The target is a helicase-associated domain-containing protein from Flavobacteriaceae.

Target sequence: MIHPQIKKSFLWSHFDFTNPQHRYVLSLAMQFGWSKIHPITGKQVADLGALDKWLKGKSKIGQSPVLKPLMEMTPTETSRIIVALENMVAKKHEA

Starting minibinder sequence: LSKAKKEMLRLAKKIRKRVLKYEGKESSPQLDKAEKFLEGIAKVASDKKVEKIVKTFKKLLKMSDEKLAEESAHFMFELYDEFGDAVKRAQ

Modelled complex:
Amino acid sequence: MIHPQIKKSFLWSHFDFTNPQHRYVLSLAMQFGWSKIHPITGKQVADLGALDKWLKGKSKIGQSPVLKPLMEMTPTETSRIIVALENMVAKKHEA
Amino acid sequence: LSKAKKEMLRLAKKIRKRVLKYEGKESSPQLDKAEKFLEGIAKVASDKKVEKIVKTFKKLLKMSDEKLAEESAHFMFELYDEFGDAVKRAQ
């Protein structure tokens, strides 16, 4: 086939759910409004696709100060994106 | 282990197999971590909570392979949020 299907991002490879910094990043993403409803549980979960776009510099509302997947970041780099996300959440509450 | 906890772990292995097959992989560190975390849940969670997880896994397994891979990852967020501290303390 000369028109291959582009597969969705494999979410299992993008985040380390045991990493406390990654979990805090996901919490901040939800606080900012990057959330979706799980189709089975009905609970809000972080919208990993929206966060991933921001990390790749593809979000319309701005981009991460560190442009790489979370799995590739050092703890210091992850702290920098945490500060950026905290500022975004704070600005949202100023309205 | 109780019957519900054995069933949860059995279904987790079925989900893992389908996700790996869909992605064309033989293994995944994140799926290995998820299975180990579920073993931790089996040690700390009540049978009632485990039965709820089993019901969710059964519904996930009815999804297409693409949806299963996506929504099982999201469900692990919920489980880490609910059980992460308890599993960590039990180590």
């Amino acid at each position: 086939m000369i028109h291959p299907q582009i597969k969705k991002s494999f979410l299992w490879s993008h985040f380390d759910f045991t990493n406390p910094q990654h979990r805090y990043v996901l919490s901040l993403a939800m606080q900012f409004g990057w959330s979706k409803i799980h189709p089975i549980t009905g609970k809000q979960v972080a919208d990993l696709g929206a966060l991933d776009k921001w990390l790749k510099g593809k979000s319309k509302i701005g981009q991460s100060p560190v442009l790489k997947p979370l799995m590739e970041m050092t703890p210091t780099e992850t702290s920098r994106i945490i500060v950026a996300l905290e500022n975004m959440v704070a600005k949202k509450h100023e309205a | 282990l109780s019957k519900a906890k054995k069933e949860m772990l059995r279904l987790a292995k079925k989900i893992r197999k389908r996700v790996l097959k869909y992605e064309g992989k033989e293994s995944s560190p994140q799926l290995d971590k998820a299975e180990k975390f579920l073993e931790g849940i089996a040690k700390v969670a009540s049978d009632k909570k485990v039965e709820k997880i089993v019901k969710t896994f059964k519904k996930l397994l009815k999804m297409s392979d693409e949806k299963l891979a996506e929504e099982s990852a999201h469900f692990m967020f919920e489980l880490y949020d609910e059980f992460g501290d308890a599993v960590k303390r039990a180590q």

All structures and effects on binding described here come from computation, not from measurement.

## Variant 1: A34L

A34L enlarges Ala34 in the binder's second helix, which rests against target Trp12. By the model, the variant is about as likely to bind as the starting design. Leucine meets the same tryptophan and finds no new partner, so its extra bulk appears to add little. The start remains the best design so far.

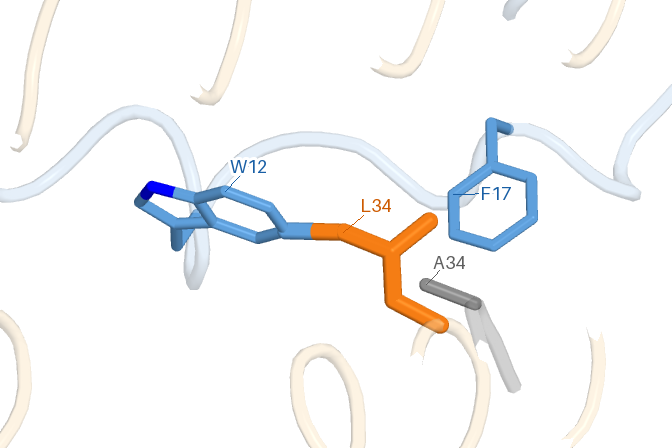
A34L is shown with the old side chain in gray, the new one in orange, and target Trp12 and Phe17 in blue. In every panel, a dashed line is a polar contact in that particular model; the text counts only contacts that most of the models share.

## Variant 2: F77Y

F77Y adds a hydroxyl to Phe77 in the binder's fourth helix, whose ring lies against target Phe17 and Leu26. The predicted likelihood of binding is essentially unchanged, and the substitution is set aside. Tyrosine keeps both contacts and also reaches target Ala46, which suggests that the shared aromatic ring does the useful work.

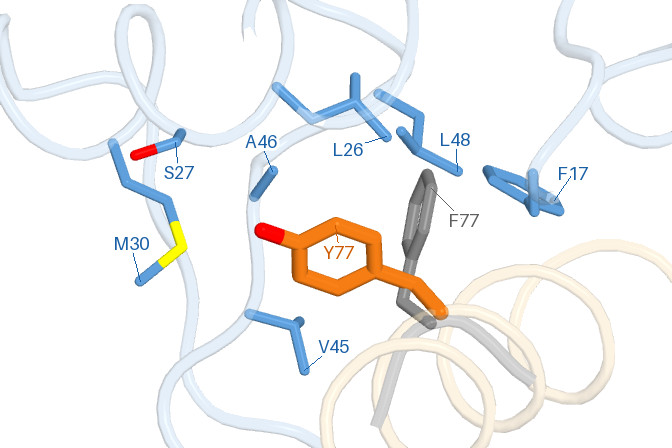
F77Y is shown among target residues including Phe17, Leu26 and Ala46.

## Variant 3: E70K

Binder Glu70, in helix 4, forms salt bridges with target Lys8 and Lys36, and E70K reverses its charge. The model finds binding neither more nor less likely, so Glu70 stays. Lysine gives up both bridges and leans on target Leu11. The bridges may contribute little net benefit, as is common when water competes for charged groups.

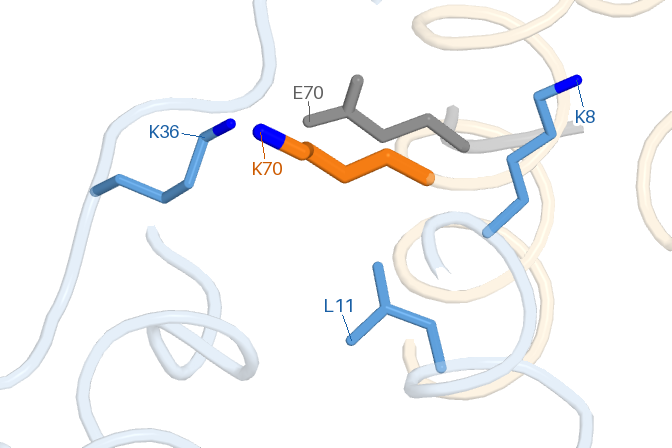
E70K is shown with target Lys8, Leu11 and Lys36.

## Variant 4: Y80T

Y80T removes the ring of binder Tyr80, a helix 4 residue that touches target Phe17, Thr18 and Arg23. This variant is predicted to be roughly as likely to bind as the start and is not kept. Threonine retains only the Phe17 contact, so the other two seem dispensable in this background.

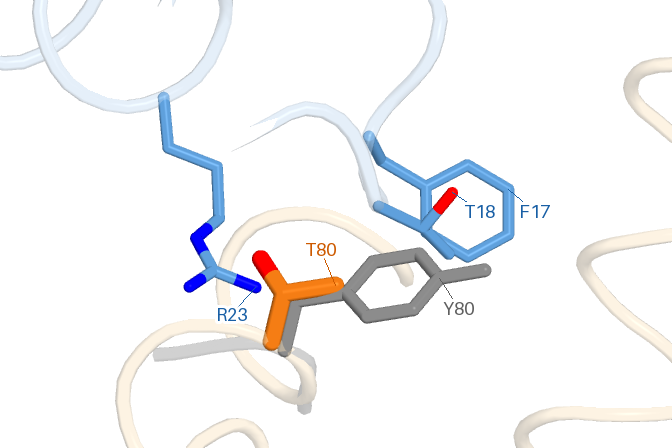
Y80T is shown beside target Phe17, Thr18 and Arg23.

## Variant 5: Y80F

Y80F takes only the hydroxyl from the same tyrosine, next to target Phe17, Thr18 and Arg23. The modelled chance of binding holds steady, and Tyr80 is retained. Phenylalanine reaches the same partners, implying that these contacts do not need the hydroxyl.

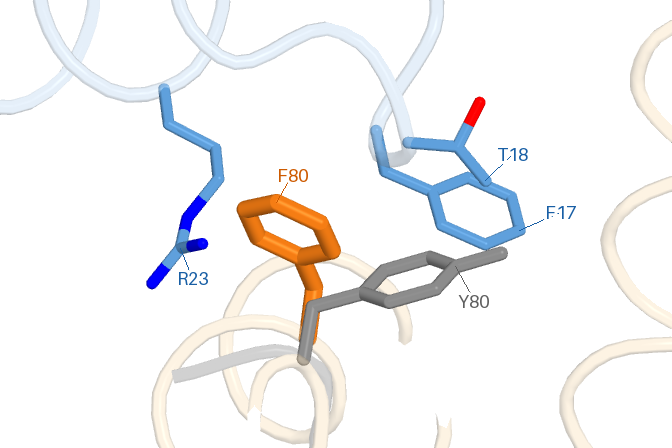
Y80F is shown beside target Phe17, Thr18 and Arg23.

## Variant 6: E70Q

E70Q neutralizes binder Glu70, the partner of target Lys8 and Lys36, while preserving its size. Binding is about as likely as before, by the model, and the substitution is dropped. Like lysine, glutamine loses the salt bridges and touches target Leu11. Together, the two variants suggest that a negative charge is optional here.

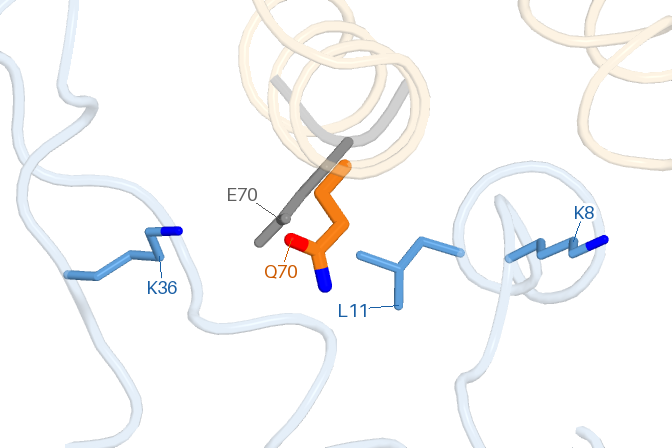
E70Q is shown with target Lys8, Leu11 and Lys36.

## Variant 7: S72W

S72W puts a large aromatic group in place of binder Ser72, which hydrogen-bonds to target Trp12 from helix 4. The model sees no real change in the likelihood of binding, so serine stays. The new ring packs against Trp12 in place of the hydrogen bond. Binder Glu23 gains contact with target Leu11 and a hydrogen bond to the Trp12 backbone, and binder Glu70 meets target Phe10. The gains and the loss may cancel.

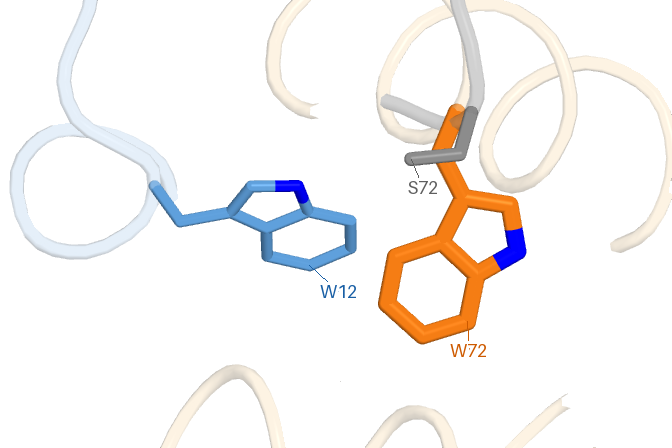
S72W is shown next to target Trp12.

## Variant 8: H74Y

H74Y replaces binder His74, which sits in helix 4 against target Leu11, Lys36, Val45 and Leu48. By the model, the variant is no more or less likely to bind, and the start is still the best design so far. Tyrosine loses Leu11 but hydrogen-bonds to the target backbone at Ala46 and Leu48. The cost of fitting a larger ring may offset these bonds.

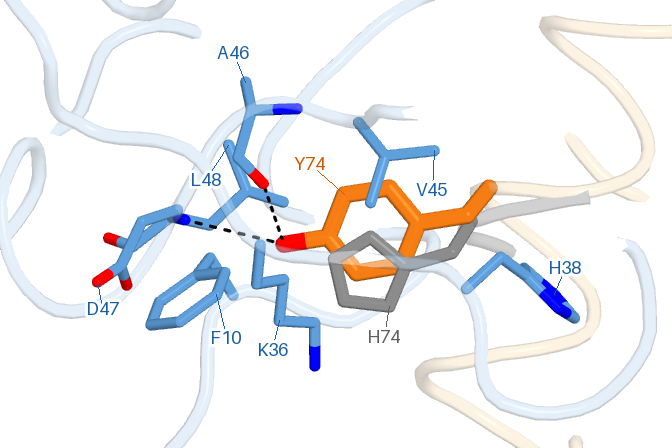
H74Y is shown among target residues including Lys36, Val45, Ala46 and Leu48.

## Variant 9: Q30T

Q30T shortens binder Gln30, a helix 2 residue in contact with target Trp12 and Asp16. The variant is far more likely to bind, by the model, and becomes the best design so far.

Threonine keeps both contacts, adds target Met71 and forms a hydrogen bond to the backbone of target Trp12. In helix 1, binder Tyr22 now touches target Ser9 and hydrogen-bonds to its backbone. A plausible reason is that the short, branched threonine holds its hydroxyl in place with less flexibility to lose than glutamine, helping both helices settle against this stretch of the target.

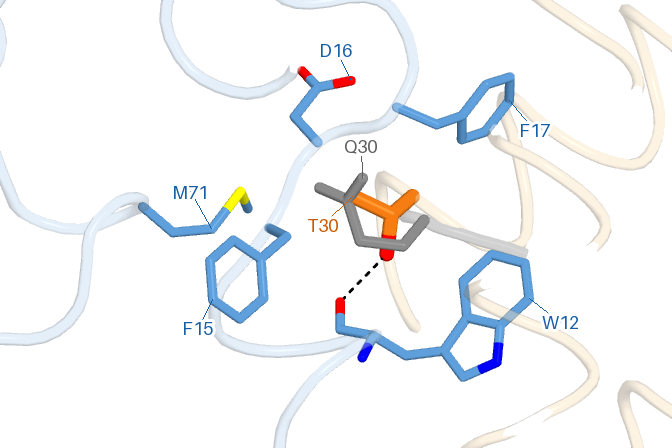
Q30T is shown with target Trp12, Phe15, Asp16, Phe17 and Met71.

## Variant 10: F75H

With Q30T carried forward, F75H puts a smaller, polar ring at binder Phe75, which rests on target Thr41 from helix 4. Predicted binding is about as likely as for the best design so far, which stays as it is. Histidine only grazes target His38 and Thr41, so close packing on Thr41 does not appear essential at this position.

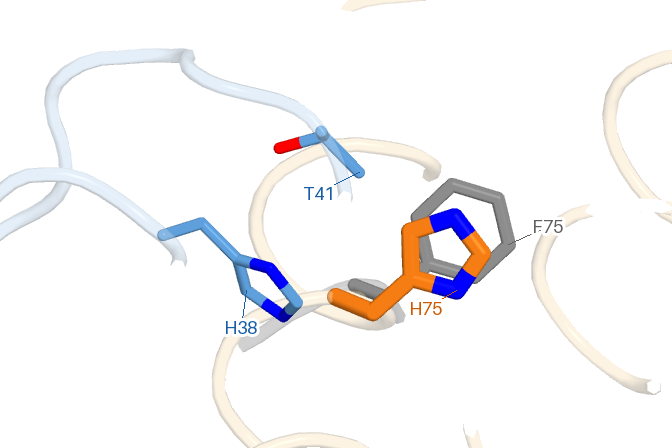
F75H is shown near target His38 and Thr41.

## Variant 11: Y80T

Y80T is now made in the Q30T background, where binder Tyr80 still contacts target Phe17, Thr18 and Arg23. Here the model rates the variant less likely to bind, and it is discarded. Threonine keeps Phe17 and Arg23 but loses Thr18. Elsewhere, binder Tyr22 and Glu23 lose their hydrogen bonds to target Ser9 and Ser13, respectively, and binder Thr30 parts from target Met71. Because the same substitution is neutral in the starting design, the ring may matter mainly by steadying the arrangement that comes with Thr30.

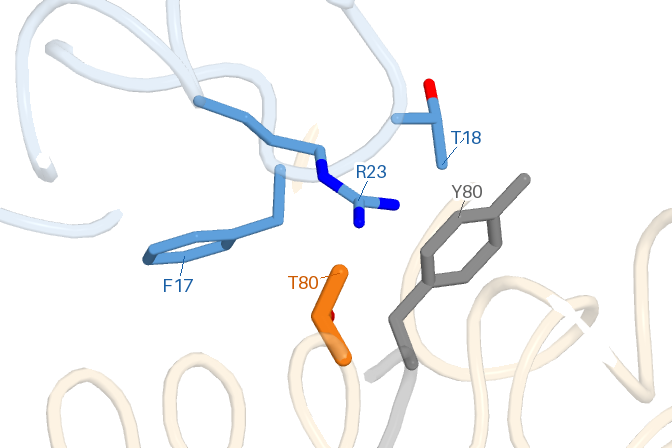
Y80T is shown with target Phe17, Thr18 and Arg23.

## Variant 12: D81L

D81L makes a hydrophobic residue of binder Asp81, which forms a salt bridge from helix 4 to target Arg23. Binding becomes less likely by the model, so Asp81 is kept. Leucine finds no lasting contact with the target. The hydrogen bonds to target Ser9 and Ser13 also disappear, as does the contact between binder Thr30 and target Asp16. The charge pair probably helps anchor this end of the helix.

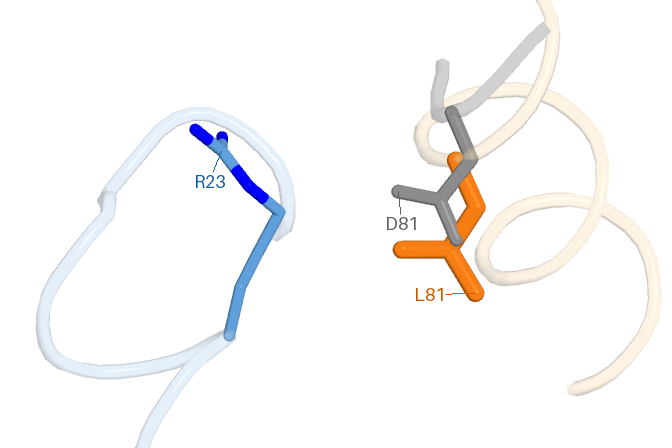
D81L is shown with target Arg23.

## Variant 13: L60M

L60M changes binder Leu60, in helix 3, which lies against target Ile40. The computed likelihood of binding stays level, and leucine is retained. Methionine also reaches Ile40, although binder Met63 loses contact with target Pro39. Either hydrophobic side chain seems adequate to cover this part of the target loop.

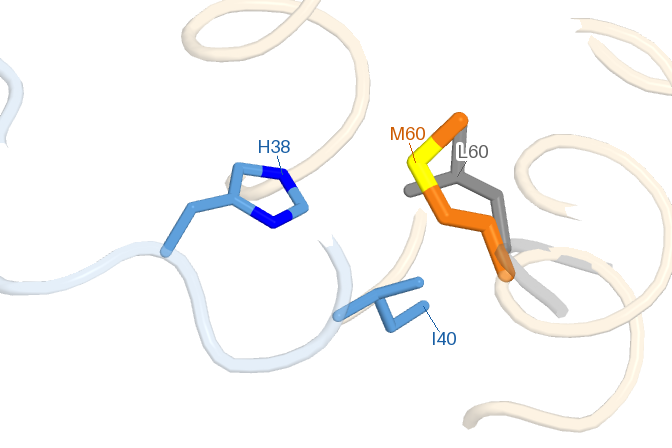
L60M is shown near target His38 and Ile40.

## Variant 14: F77D

F77D introduces a short acid at binder Phe77, which in the best design so far nestles among target Phe15, Asp16, Phe17, Arg23 and Leu26. The result is less likely to bind, according to the model, and is not carried forward. Aspartate trades all that packing for a salt bridge to Arg23. Binder Tyr22 also leaves target Ser9, and binder Thr30 shifts from target Asp16 to Phe17. Since tyrosine is tolerated here, the likely problem is exchanging a ring for a charge in a largely nonpolar patch.

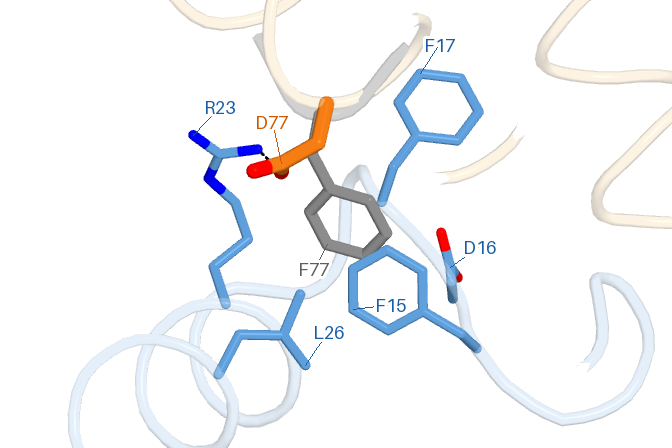
F77D is shown among target Phe15, Asp16, Phe17, Arg23 and Leu26.

## Variant 15: F75M

F75M exchanges the ring of binder Phe75, beside target Thr41, for a flexible chain. The model makes this variant less likely to bind, and Phe75 stays. Methionine still touches Thr41, so the local contacts do not explain the result. Binder His74 gains target His38, binder Thr30 trades target Asp16 and Met71 for Phe17, and the hydrogen bond to target Ser9 is lost. As histidine is tolerated, a flat ring may help hold the wider interface in position.

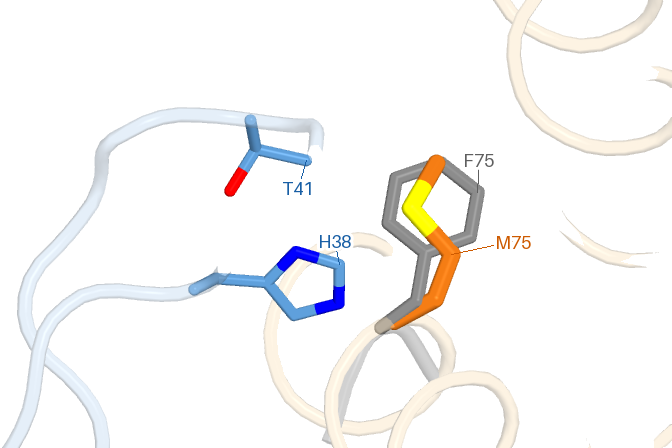
F75M is shown near target His38 and Thr41.

## Variant 16: A73L

A73L enlarges binder Ala73 in helix 4, which at this stage touches only target Trp12. By the model, binding is more likely, and Q30T+A73L becomes the best design so far.

Leucine keeps Trp12 and extends to target Leu11 and Leu48, probably filling a hydrophobic space that alanine leaves open. This contrasts with A34L, where the same enlargement reaches no new partner. Meanwhile, binder Thr30 exchanges target Asp16 and Met71 for Phe17, and binder Lys33 loses a hydrogen bond to target Thr18.

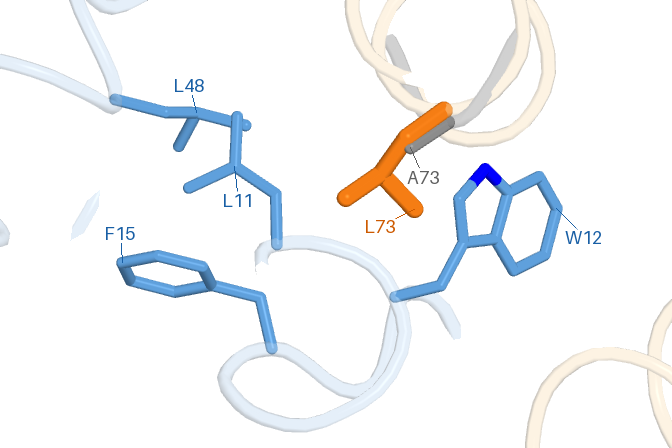
A73L is shown with target Leu11, Trp12, Phe15 and Leu48.

## Variant 17: H74N

H74N places a small amide at binder His74, which now contacts target Lys36, Val45 and Leu48 and hydrogen-bonds to the backbone of target Ala46. The model finds the variant more likely to bind than Q30T+A73L, and the substitution is kept.

Asparagine preserves all of these interactions except the one with Lys36. Elsewhere, binder Glu23 and Thr30 gain hydrogen bonds to the target backbone at Ser13 and Phe15, respectively, and binder Glu71 packs against target His38. Binder Lys67 also no longer sits near the like charge of target Lys36. The smaller side chain may allow a closer overall fit, which would agree with the lack of benefit from the bulkier tyrosine.

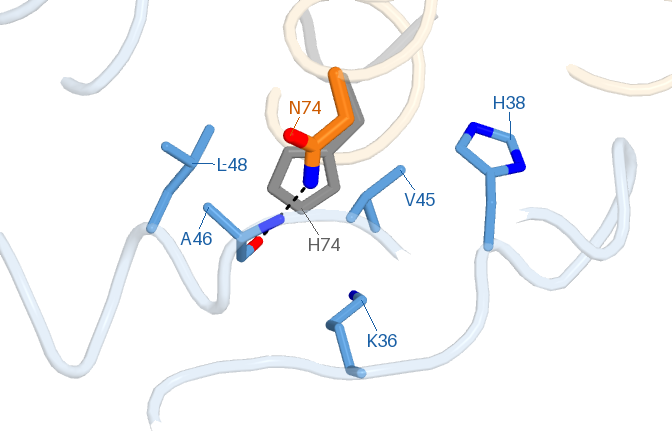
H74N is shown with target Lys36, His38, Val45, Ala46 and Leu48.

## Final design

The best design overall is Q30T+A73L+H74N. By the model, it is far more likely to bind than the start, and its interface is predicted with confidence.

Final sequence: LSKAKKEMLRLAKKIRKRVLKYEGKESSPTLDKAEKFLEGIAKVASDKKVEKIVKTFKKLLKMSDEKLAEESLNFMFELYDEFGDAVKRAQ

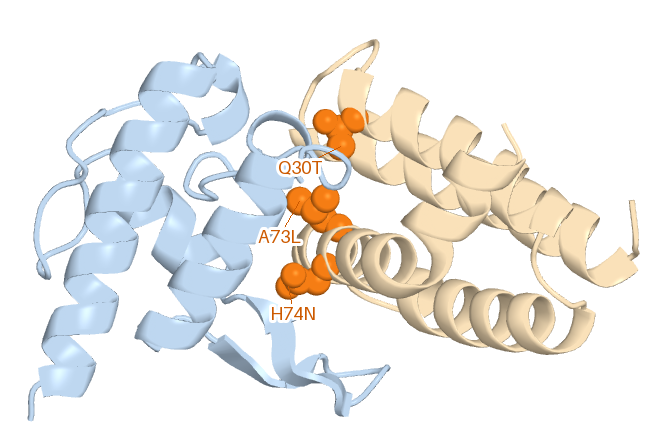
The final complex is shown with the target in pale blue, the binder in pale orange, and the side chains changed by Q30T+A73L+H74N as orange spheres.

## What the target favors

The predictions favor a binder that surrounds target Trp12 and Phe17 with nonpolar side chains and hydrogen-bonds to the nearby backbone. Threonine at binder position 30 does both and brings the largest predicted gain, while binder Tyr22 and Glu23 add further backbone bonds.

Helix 4 carries much of the remaining interface. The preferred binder residues there are a leucine at 73 to reach target Leu11 and Leu48, a small polar asparagine at 74 facing the target Ala46 backbone, rings at 75, 77 and 80, and an aspartate at 81 to pair with target Arg23. Binder positions 34, 60, 70 and 72 tolerate the substitutions tried without benefiting from them.

The predictions argue against an acid at binder position 77, methionine at 75, leucine in place of the charge at 81 and, once Thr30 is present, a small residue such as threonine at 80. Each of these also breaks the hydrogen bond from binder Tyr22 to target Ser9, so the favored substitutions are those that suit their own site while preserving contacts across the rest of the interface.